# Single mutations in a nanobody against a DUF4177 domain-containing protein

## The starting design and its site

The target was a DUF4177 domain-containing protein from Acidobacteriota, possibly one domain of a longer chain; "DUF" marks a domain of unknown function. The binder was a nanobody of 124 residues, numbered sequentially along the chain and not by an antibody scheme.

Target sequence: MQFEYLVCQTQYSRVTFANGEWQGSVPLNAGDSQAALDSCPQVWDYLNQAGRAGWQLITAAHATITNEGQTSQVSYQLFLRRERMSDTSF

Starting nanobody sequence: QVQLQESGGGLVQAGGSLRLSCATSTHNLRAYTMAWFRQAPGKEREFVAVLWRNFDDTDYANSVKNRFTISRDNAKNTVYLQMNSLKPEDTAVYYCAASPKGIRDATASEFDNWGQGTQVTVSS

In silico complex, binder last:
Amino acid sequence: MQFEYLVCQTQYSRVTFANGEWQGSVPLNAGDSQAALDSCPQVWDYLNQAGRAGWQLITAAHATITNEGQTSQVSYQLFLRRERMSDTSF
Amino acid sequence: QVQLQESGGGLVQAGGSLRLSCATSTHNLRAYTMAWFRQAPGKEREFVAVLWRNFDDTDYANSVKNRFTISRDNAKNTVYLQMNSLKPEDTAVYYCAASPKGIRDATASEFDNWGQGTQVTVSS
Repeated sequence: MQFEYLVCQTQYSRVTFANGEWQGSVPLNAGDSQAALDSCPQVWDYLNQAGRAGWQLITAAHATITNEGQTSQVSYQLFLRRERMSDTSF
Repeated sequence: QVQLQESGGGLVQAGGSLRLSCATSTHNLRAYTMAWFRQAPGKEREFVAVLWRNFDDTDYANSVKNRFTISRDNAKNTVYLQMNSLKPEDTAVYYCAASPKGIRDATASEFDNWGQGTQVTVSS
């Protein structure tokens, strides 16, 4: 049995990155970081959508995000997996 | 506000195929739930297909299951509707719709952004 993995970063209640890719509909570099954050999916909505696609949450890890020279922010990494389907399977 | 433009409609004989395109102005198409709706004369706009944001999960109206396929090309920021085995009752104006929000069902009221529509006419 083979698995594939999805690792997400959160900030407060929002999923901001998934496998390194920004998850908001407003670009991160658009000059309004709060609007960019608010455009990211809520963690519970994201997890329910992921579950519909077969992803199972394995664990969450606390993380501290430190910007250069300042302020820790509350963050989590979420670790999800699902079974891989062969391209040639019925 | 994402801008949407449909193309690819036309006249086709029953049993034929068409591929509709929906060009989008976003550079982050993955962050949008995308859908196709259609409206026949004298009828309400009806759901056809949805591609849910983030995970490429899809759902279809029962009337088009196994005949229509929604897909996207993130490099071209374009959504497609492949329509096979077309029937006269598929005749309608087809609309592309987009939502940047975490919606939970694909009703028309959940979509903020719409294209102008493209006509599909299926002759018997």

Structures and outcomes alike were computed, not measured: each effect was obtained by comparing how a structure prediction model rated the interfaces before and after a mutation.

In the starting model, CDR2 lay across a helix of the target. At its centre, the binder's F55 sat among the target's L6, Y46, Q49, A50, A53 and W55, a largely hydrophobic patch. Around it the contacts were polar or charged. The binder's D57 and D59 formed salt bridges with the target's R52, W52 packed against the same arginine, and N54 touched Y46 and Q49. R53 reached a target loop, where its side chain bonded to the backbone of Q23 and lay against P41. CDR1 covered the neighbouring loop: A31 and Y32 packed on S25, N28 bonded to the backbone of G24, and R30 paired with E21. From CDR3, R104 formed a salt bridge with D45.

Mutations were tried one at a time on the parent sequence, meaning the best design so far, which at first was the starting design.

## A31S

The first mutation replaced A31 of CDR1, a small residue packed on the target's S25, with serine. Our model estimated that A31S diminished binding, by a plain margin, and the parent sequence was kept. The new serine had no clearly defined position. The added hydroxyl may have suited this close contact less well than a plain methyl group, though the contacts do not settle the matter.

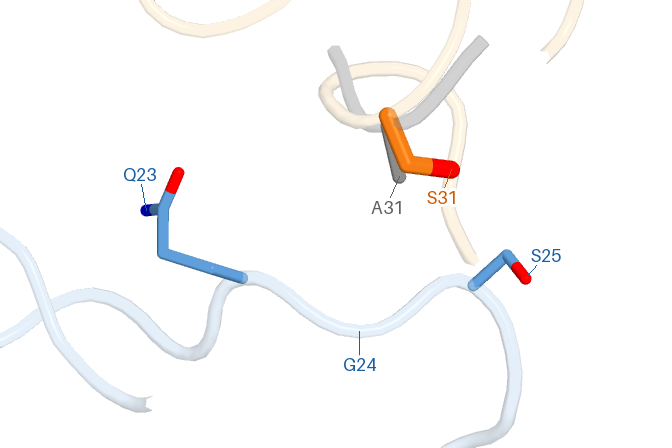
Close-up of A31S, with the old side chain in gray, the new one in orange and the target's Q23, G24 and S25 in blue. Here and below, any dashes link polar atoms that lie close in one sampled model; the text goes by what most predictions agree on, which may be fewer bonds.

## F55W

F55 of CDR2 filled the hydrophobic patch formed by L6, Y46, A50, A53 and W55 of the target, with Q49 at its side. Here it was exchanged for tryptophan. Compared with the parent sequence, F55W was predicted to reduce affinity for the target, again plainly, and was not carried forward. The model could not place the tryptophan reliably. Its larger ring system was probably too bulky for a space that phenylalanine already filled.

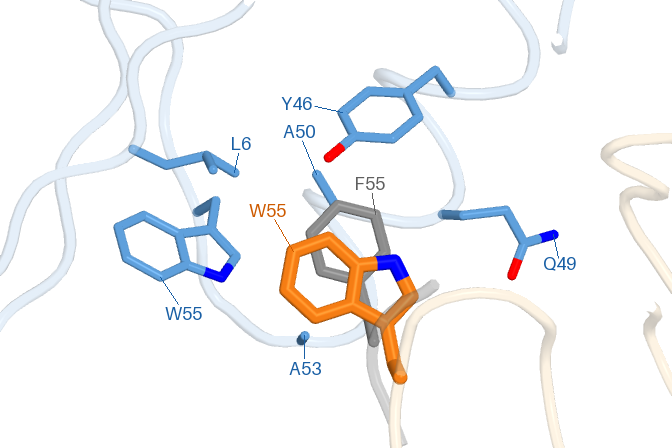
Close-up of F55W with the target's L6, Y46, Q49, A50, A53 and W55.

## I103L

I103 of CDR3 made only marginal contact with the target's Q49. The mutation to leucine kept a hydrophobic side chain of equal size but different branching. I103L was predicted to spare affinity for the target, and the parent sequence stayed as it was. Leucine came no closer to Q49 than isoleucine had, which fits a position with little direct part in the interface.

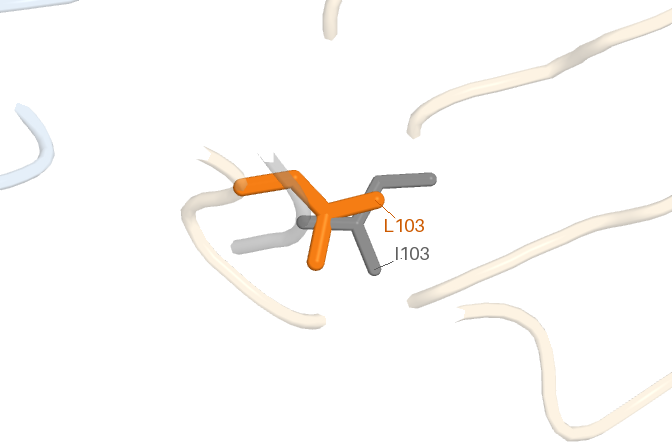
Close-up of I103L, where no target residue is close enough to be drawn.

## N54T

In CDR2, N54 packed on the target's Y46 and hydrogen-bonded to Q49. Threonine, shorter and without the amide, took its place. Binding to the target was examined for the N54T variant, and the predicted result was parity with the parent sequence, which was retained. The threonine was not confidently positioned, so the model does not show whether other contacts made up for those of asparagine.

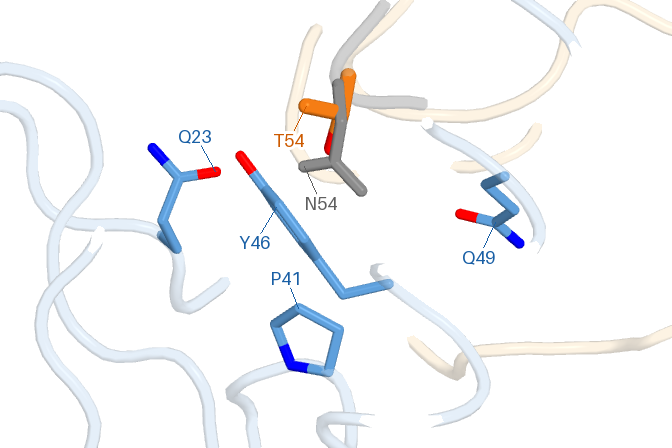
Close-up of N54T with the target's Q23, P41, Y46 and Q49.

## F55Y

The next design returned to F55 and its hydrophobic patch, this time with tyrosine, which keeps the aromatic ring and adds a hydroxyl. Predicted binding of the target after F55Y deteriorated, and the phenylalanine stayed in the parent sequence. No dependable placement emerged for the tyrosine. Since its ring matches that of phenylalanine, the likely problem was a polar group brought into mostly hydrophobic surroundings.

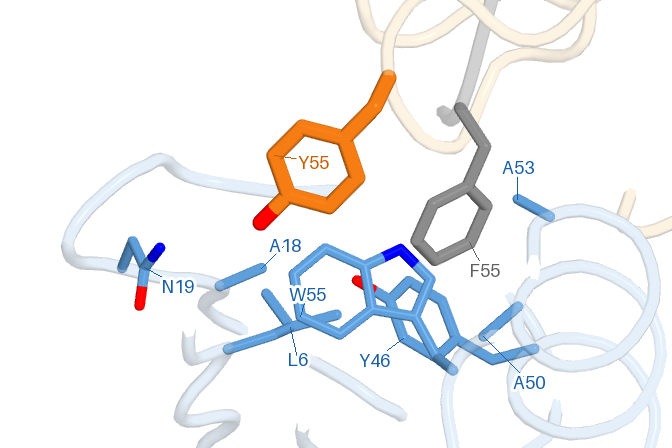
Close-up of F55Y with the target's L6, A18, N19, Y46, A50, A53 and W55.

## W52Y

W52, at the start of the CDR2 contact region, packed on the target's R52. Tyrosine offered a smaller aromatic surface with a hydroxyl. W52Y was annotated as probably a neutral change, and the parent sequence was not altered. The tyrosine held no steady contact with the target, which suggests that the packing on R52 contributed little in this parent.

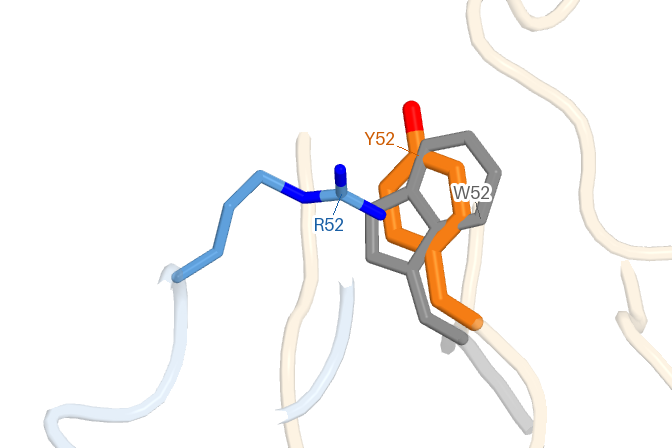
Close-up of W52Y with the target's R52.

## D57N

D57 of CDR2 packed on the target's R52 and formed a salt bridge with it, alongside the one made by D59. Mutation to asparagine kept the size almost unchanged but removed the negative charge. Our model estimated that D57N boosted binding, and by a large margin, so it became part of the parent sequence.

The asparagine side chain bonded to both the side chain and the backbone of Q49 while still packing on R52. Elsewhere, W52 now packed on Q49, and the backbone of T58 bonded to R52. A neutral amide probably suited Q49 better than a carboxylate did, while D59 still supplied a negative charge for R52.

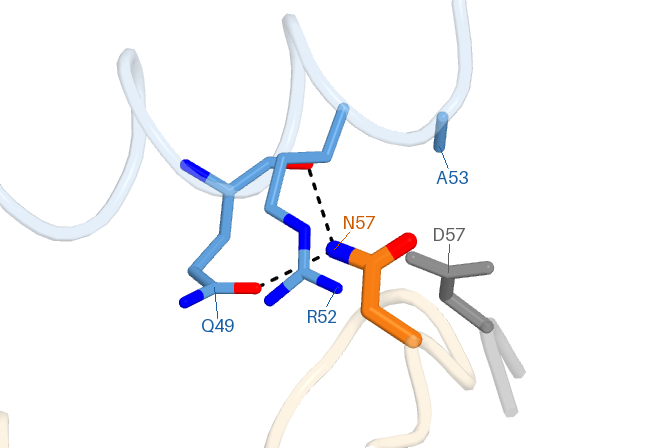
Close-up of D57N with the target's Q49, R52 and A53.

## R53I

In the new parent, the side chain of R53 bonded to the backbone of the target's Q23 and S39 and packed on P41. Isoleucine replaced this long, charged residue with a shorter hydrophobic one. Compared with the parent sequence, R53I was predicted to reduce affinity for the target severely, and the arginine was kept. The isoleucine had no settled position. It cannot form side-chain hydrogen bonds, which probably explains much of the loss.

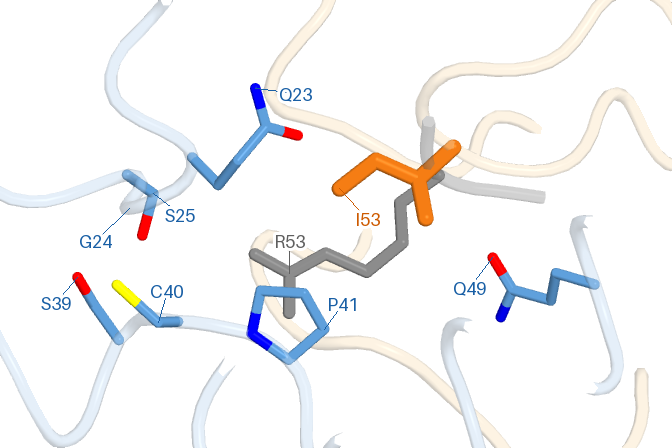
Close-up of R53I with the target's Q23, G24, S25, S39, C40, P41 and Q49.

## R53G

The same arginine, with its bonds to Q23 and S39 and its packing on P41, was next reduced to glycine. The R53G mutation was predicted to compromise affinity for the target, once more by a large margin, and was not adopted. The model gave no reliable placement here either. Glycine has no side chain with which to replace any of these contacts.

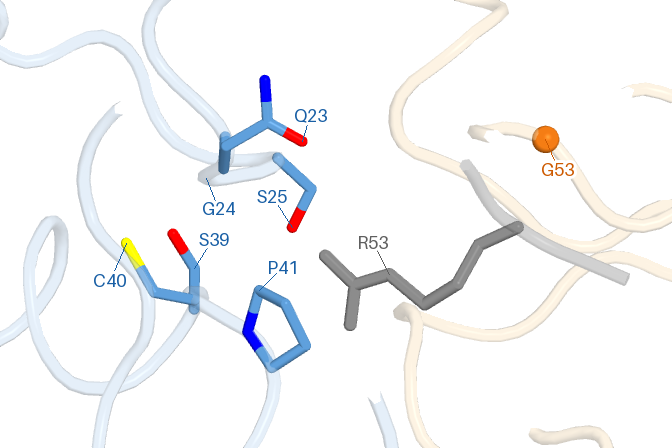
Close-up of R53G with the target's Q23, G24, S25, S39, C40 and P41.

## R53N

Asparagine tested whether a shorter polar side chain could stand in for R53 beside Q23, S39 and P41. Binding to the target was examined for the R53N variant, and the predicted result was a heavy loss relative to the parent sequence, which remained unchanged. The asparagine was not confidently placed. It can form hydrogen bonds, so polarity alone was apparently not enough; the length of arginine, its charge or both seem to matter.

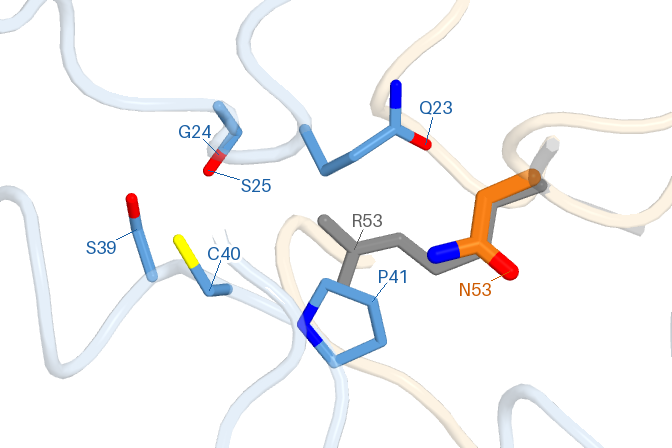
Close-up of R53N with the target's Q23, G24, S25, S39, C40 and P41.

## G102S

G102 of CDR3 lay near the target's D45 with hardly any contact. Serine added a small polar side chain. Predicted binding of the target by this binder after G102S improved, by a plain margin, and the mutation joined D57N in the parent sequence. The serine packed on D45, and its hydroxyl probably suited the acidic neighbour where glycine had offered no side chain.

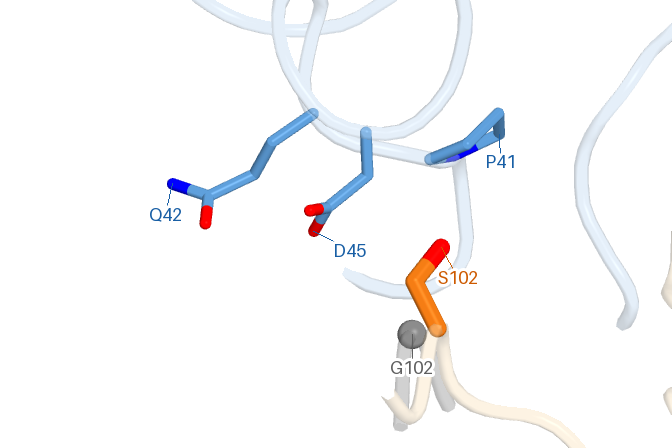
Close-up of G102S with the target's P41, Q42 and D45.

## W52Y in the D57N/G102S parent

W52Y was tried again because the surroundings had changed: W52 now packed on the target's Q49 and no longer on R52. The variant was annotated as probably a much worse binder, and tryptophan was kept. Tyrosine still packed on Q49, but three contacts elsewhere disappeared: the backbone bonds from T58 to R52 and from P100 to S25, and the salt bridge between R104 and D45. The smaller ring may have supported the neighbouring loops less well.

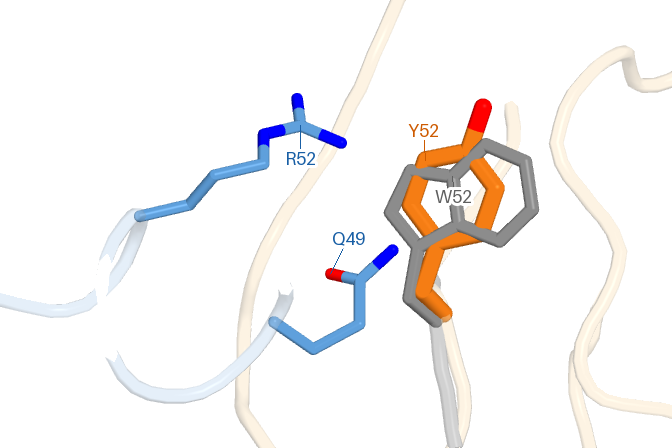
Close-up of W52Y with the target's Q49 and R52.

## T58R

T58 of CDR2 met the target through its backbone, which bonded to R52. Arginine brought a long, positively charged side chain. Our model estimated that T58R did not change binding, and the parent sequence stood. The new residue made only slight contact with R52, as might be expected between two positive charges.

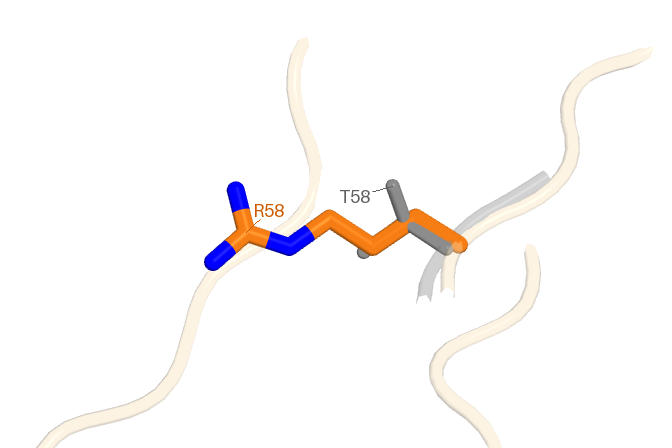
Close-up of T58R, where no target residue is close enough to be drawn.

## P100N

P100 of CDR3 also used its backbone, in a hydrogen bond to the target's S25. Asparagine replaced the rigid proline with a flexible residue carrying a polar side chain. Compared with the parent sequence, P100N was predicted to reduce affinity for the target greatly, and it was not carried forward.

The asparagine side chain bonded to S25 and packed on it, but the original backbone bond was gone. Also lost were R53's bond to the backbone of Q23, T58's backbone bond to R52 and the salt bridge between R104 and D45. The local gain probably came at the expense of the wider interface.

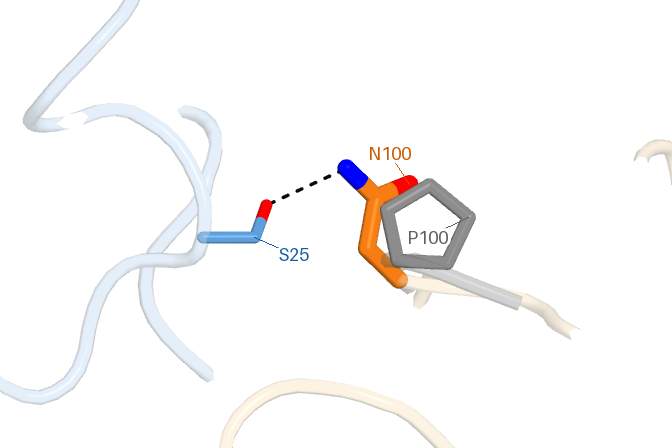
Close-up of P100N with the target's S25.

## T58K

Lysine was the second positively charged residue tried at T58, whose backbone bonded to the target's R52. T58K was predicted to spare affinity for the target, and threonine remained in the parent sequence. The backbone bond to R52 persisted. The lysine side chain added no contact of its own, consistent with a position where the backbone does the work.

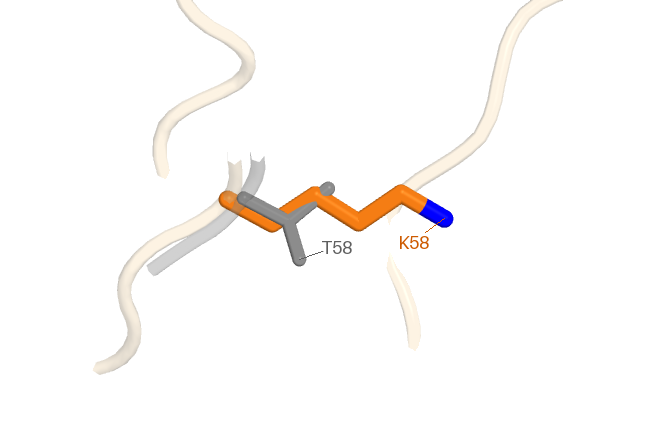
Close-up of T58K, where no target residue is close enough to be drawn.

## P100G

Glycine at position 100 removed the proline ring altogether, at the site where the backbone bonded to the target's S25. Binding to the target was examined for the P100G variant, and the predicted result was a plain gain over the parent sequence, so the mutation was adopted.

The backbone bond to S25 was preserved. Nearby, S102 shifted its packing from D45 to P41 and Q42, and its side chain bonded to the backbone of Q42. The flexibility of glycine may have let CDR3 settle more closely against the target.

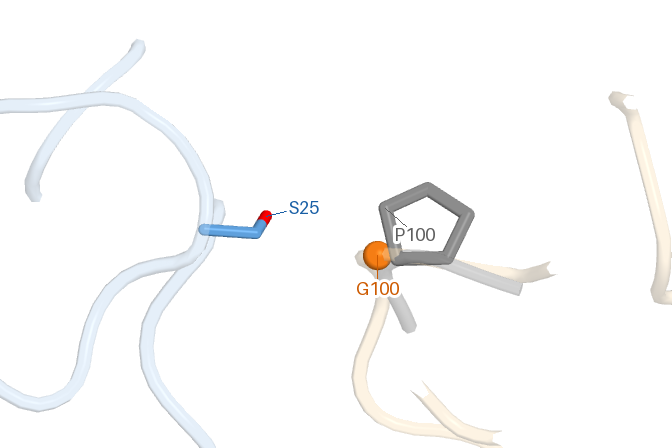
Close-up of P100G with the target's S25.

## The final design

The best design overall carried D57N/G102S/P100G and was predicted to bind far better than the starting design. Whether it binds in reality is unknown.

Final nanobody sequence: QVQLQESGGGLVQAGGSLRLSCATSTHNLRAYTMAWFRQAPGKEREFVAVLWRNFDNTDYANSVKNRFTISRDNAKNTVYLQMNSLKPEDTAVYYCAASGKSIRDATASEFDNWGQGTQVTVSS

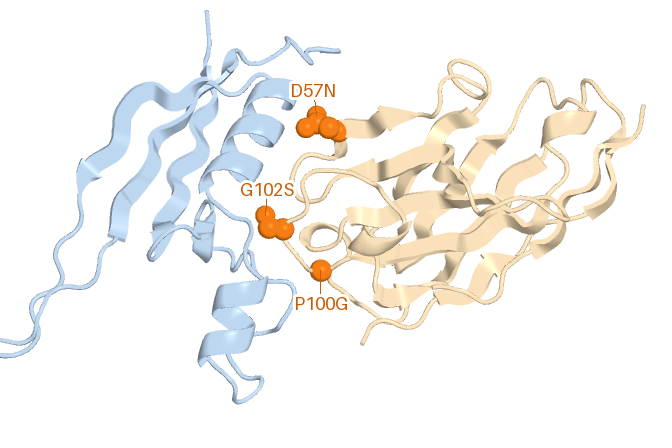
The whole final complex, with the target in pale blue, the binder in pale orange and the side chains that differ from the start as orange spheres.

## What this target wants from a binder

The predictions favor a CDR2 that places phenylalanine at position 55, in the hydrophobic patch around the target's Y46, A50 and W55. Both a larger aromatic residue and a more polar one were expected to weaken binding. Beside it, position 53 calls for arginine, which reaches the backbone of Q23 and S39 and packs on P41; hydrophobic, absent and short polar side chains all fared far worse there.

Facing the target's helix, a neutral amide at position 57 suits Q49, while D59 keeps a salt bridge with R52. The predictions therefore do not favor a second acid at position 57. Tryptophan at position 52 is best kept once D57N and G102S are present, although tyrosine was tolerated before them; which of the two changes made the difference was not isolated.

In CDR3, a small polar residue at position 102 fits near D45 and Q42, and R104 holds a salt bridge with D45. Position 100 needs to keep its backbone bond to S25: glycine did so with a predicted gain, whereas asparagine exchanged it for side-chain contacts and was predicted to lose heavily. In CDR1, alanine at position 31 was favored over serine against S25.

Positions 54, 58 and 103 tolerated the few replacements tried, so they offer room for change but, so far, no expected gain. Above all, the predictions favor protecting the contacts of F55 and R53, and checking that a new local contact does not cost others elsewhere in the interface.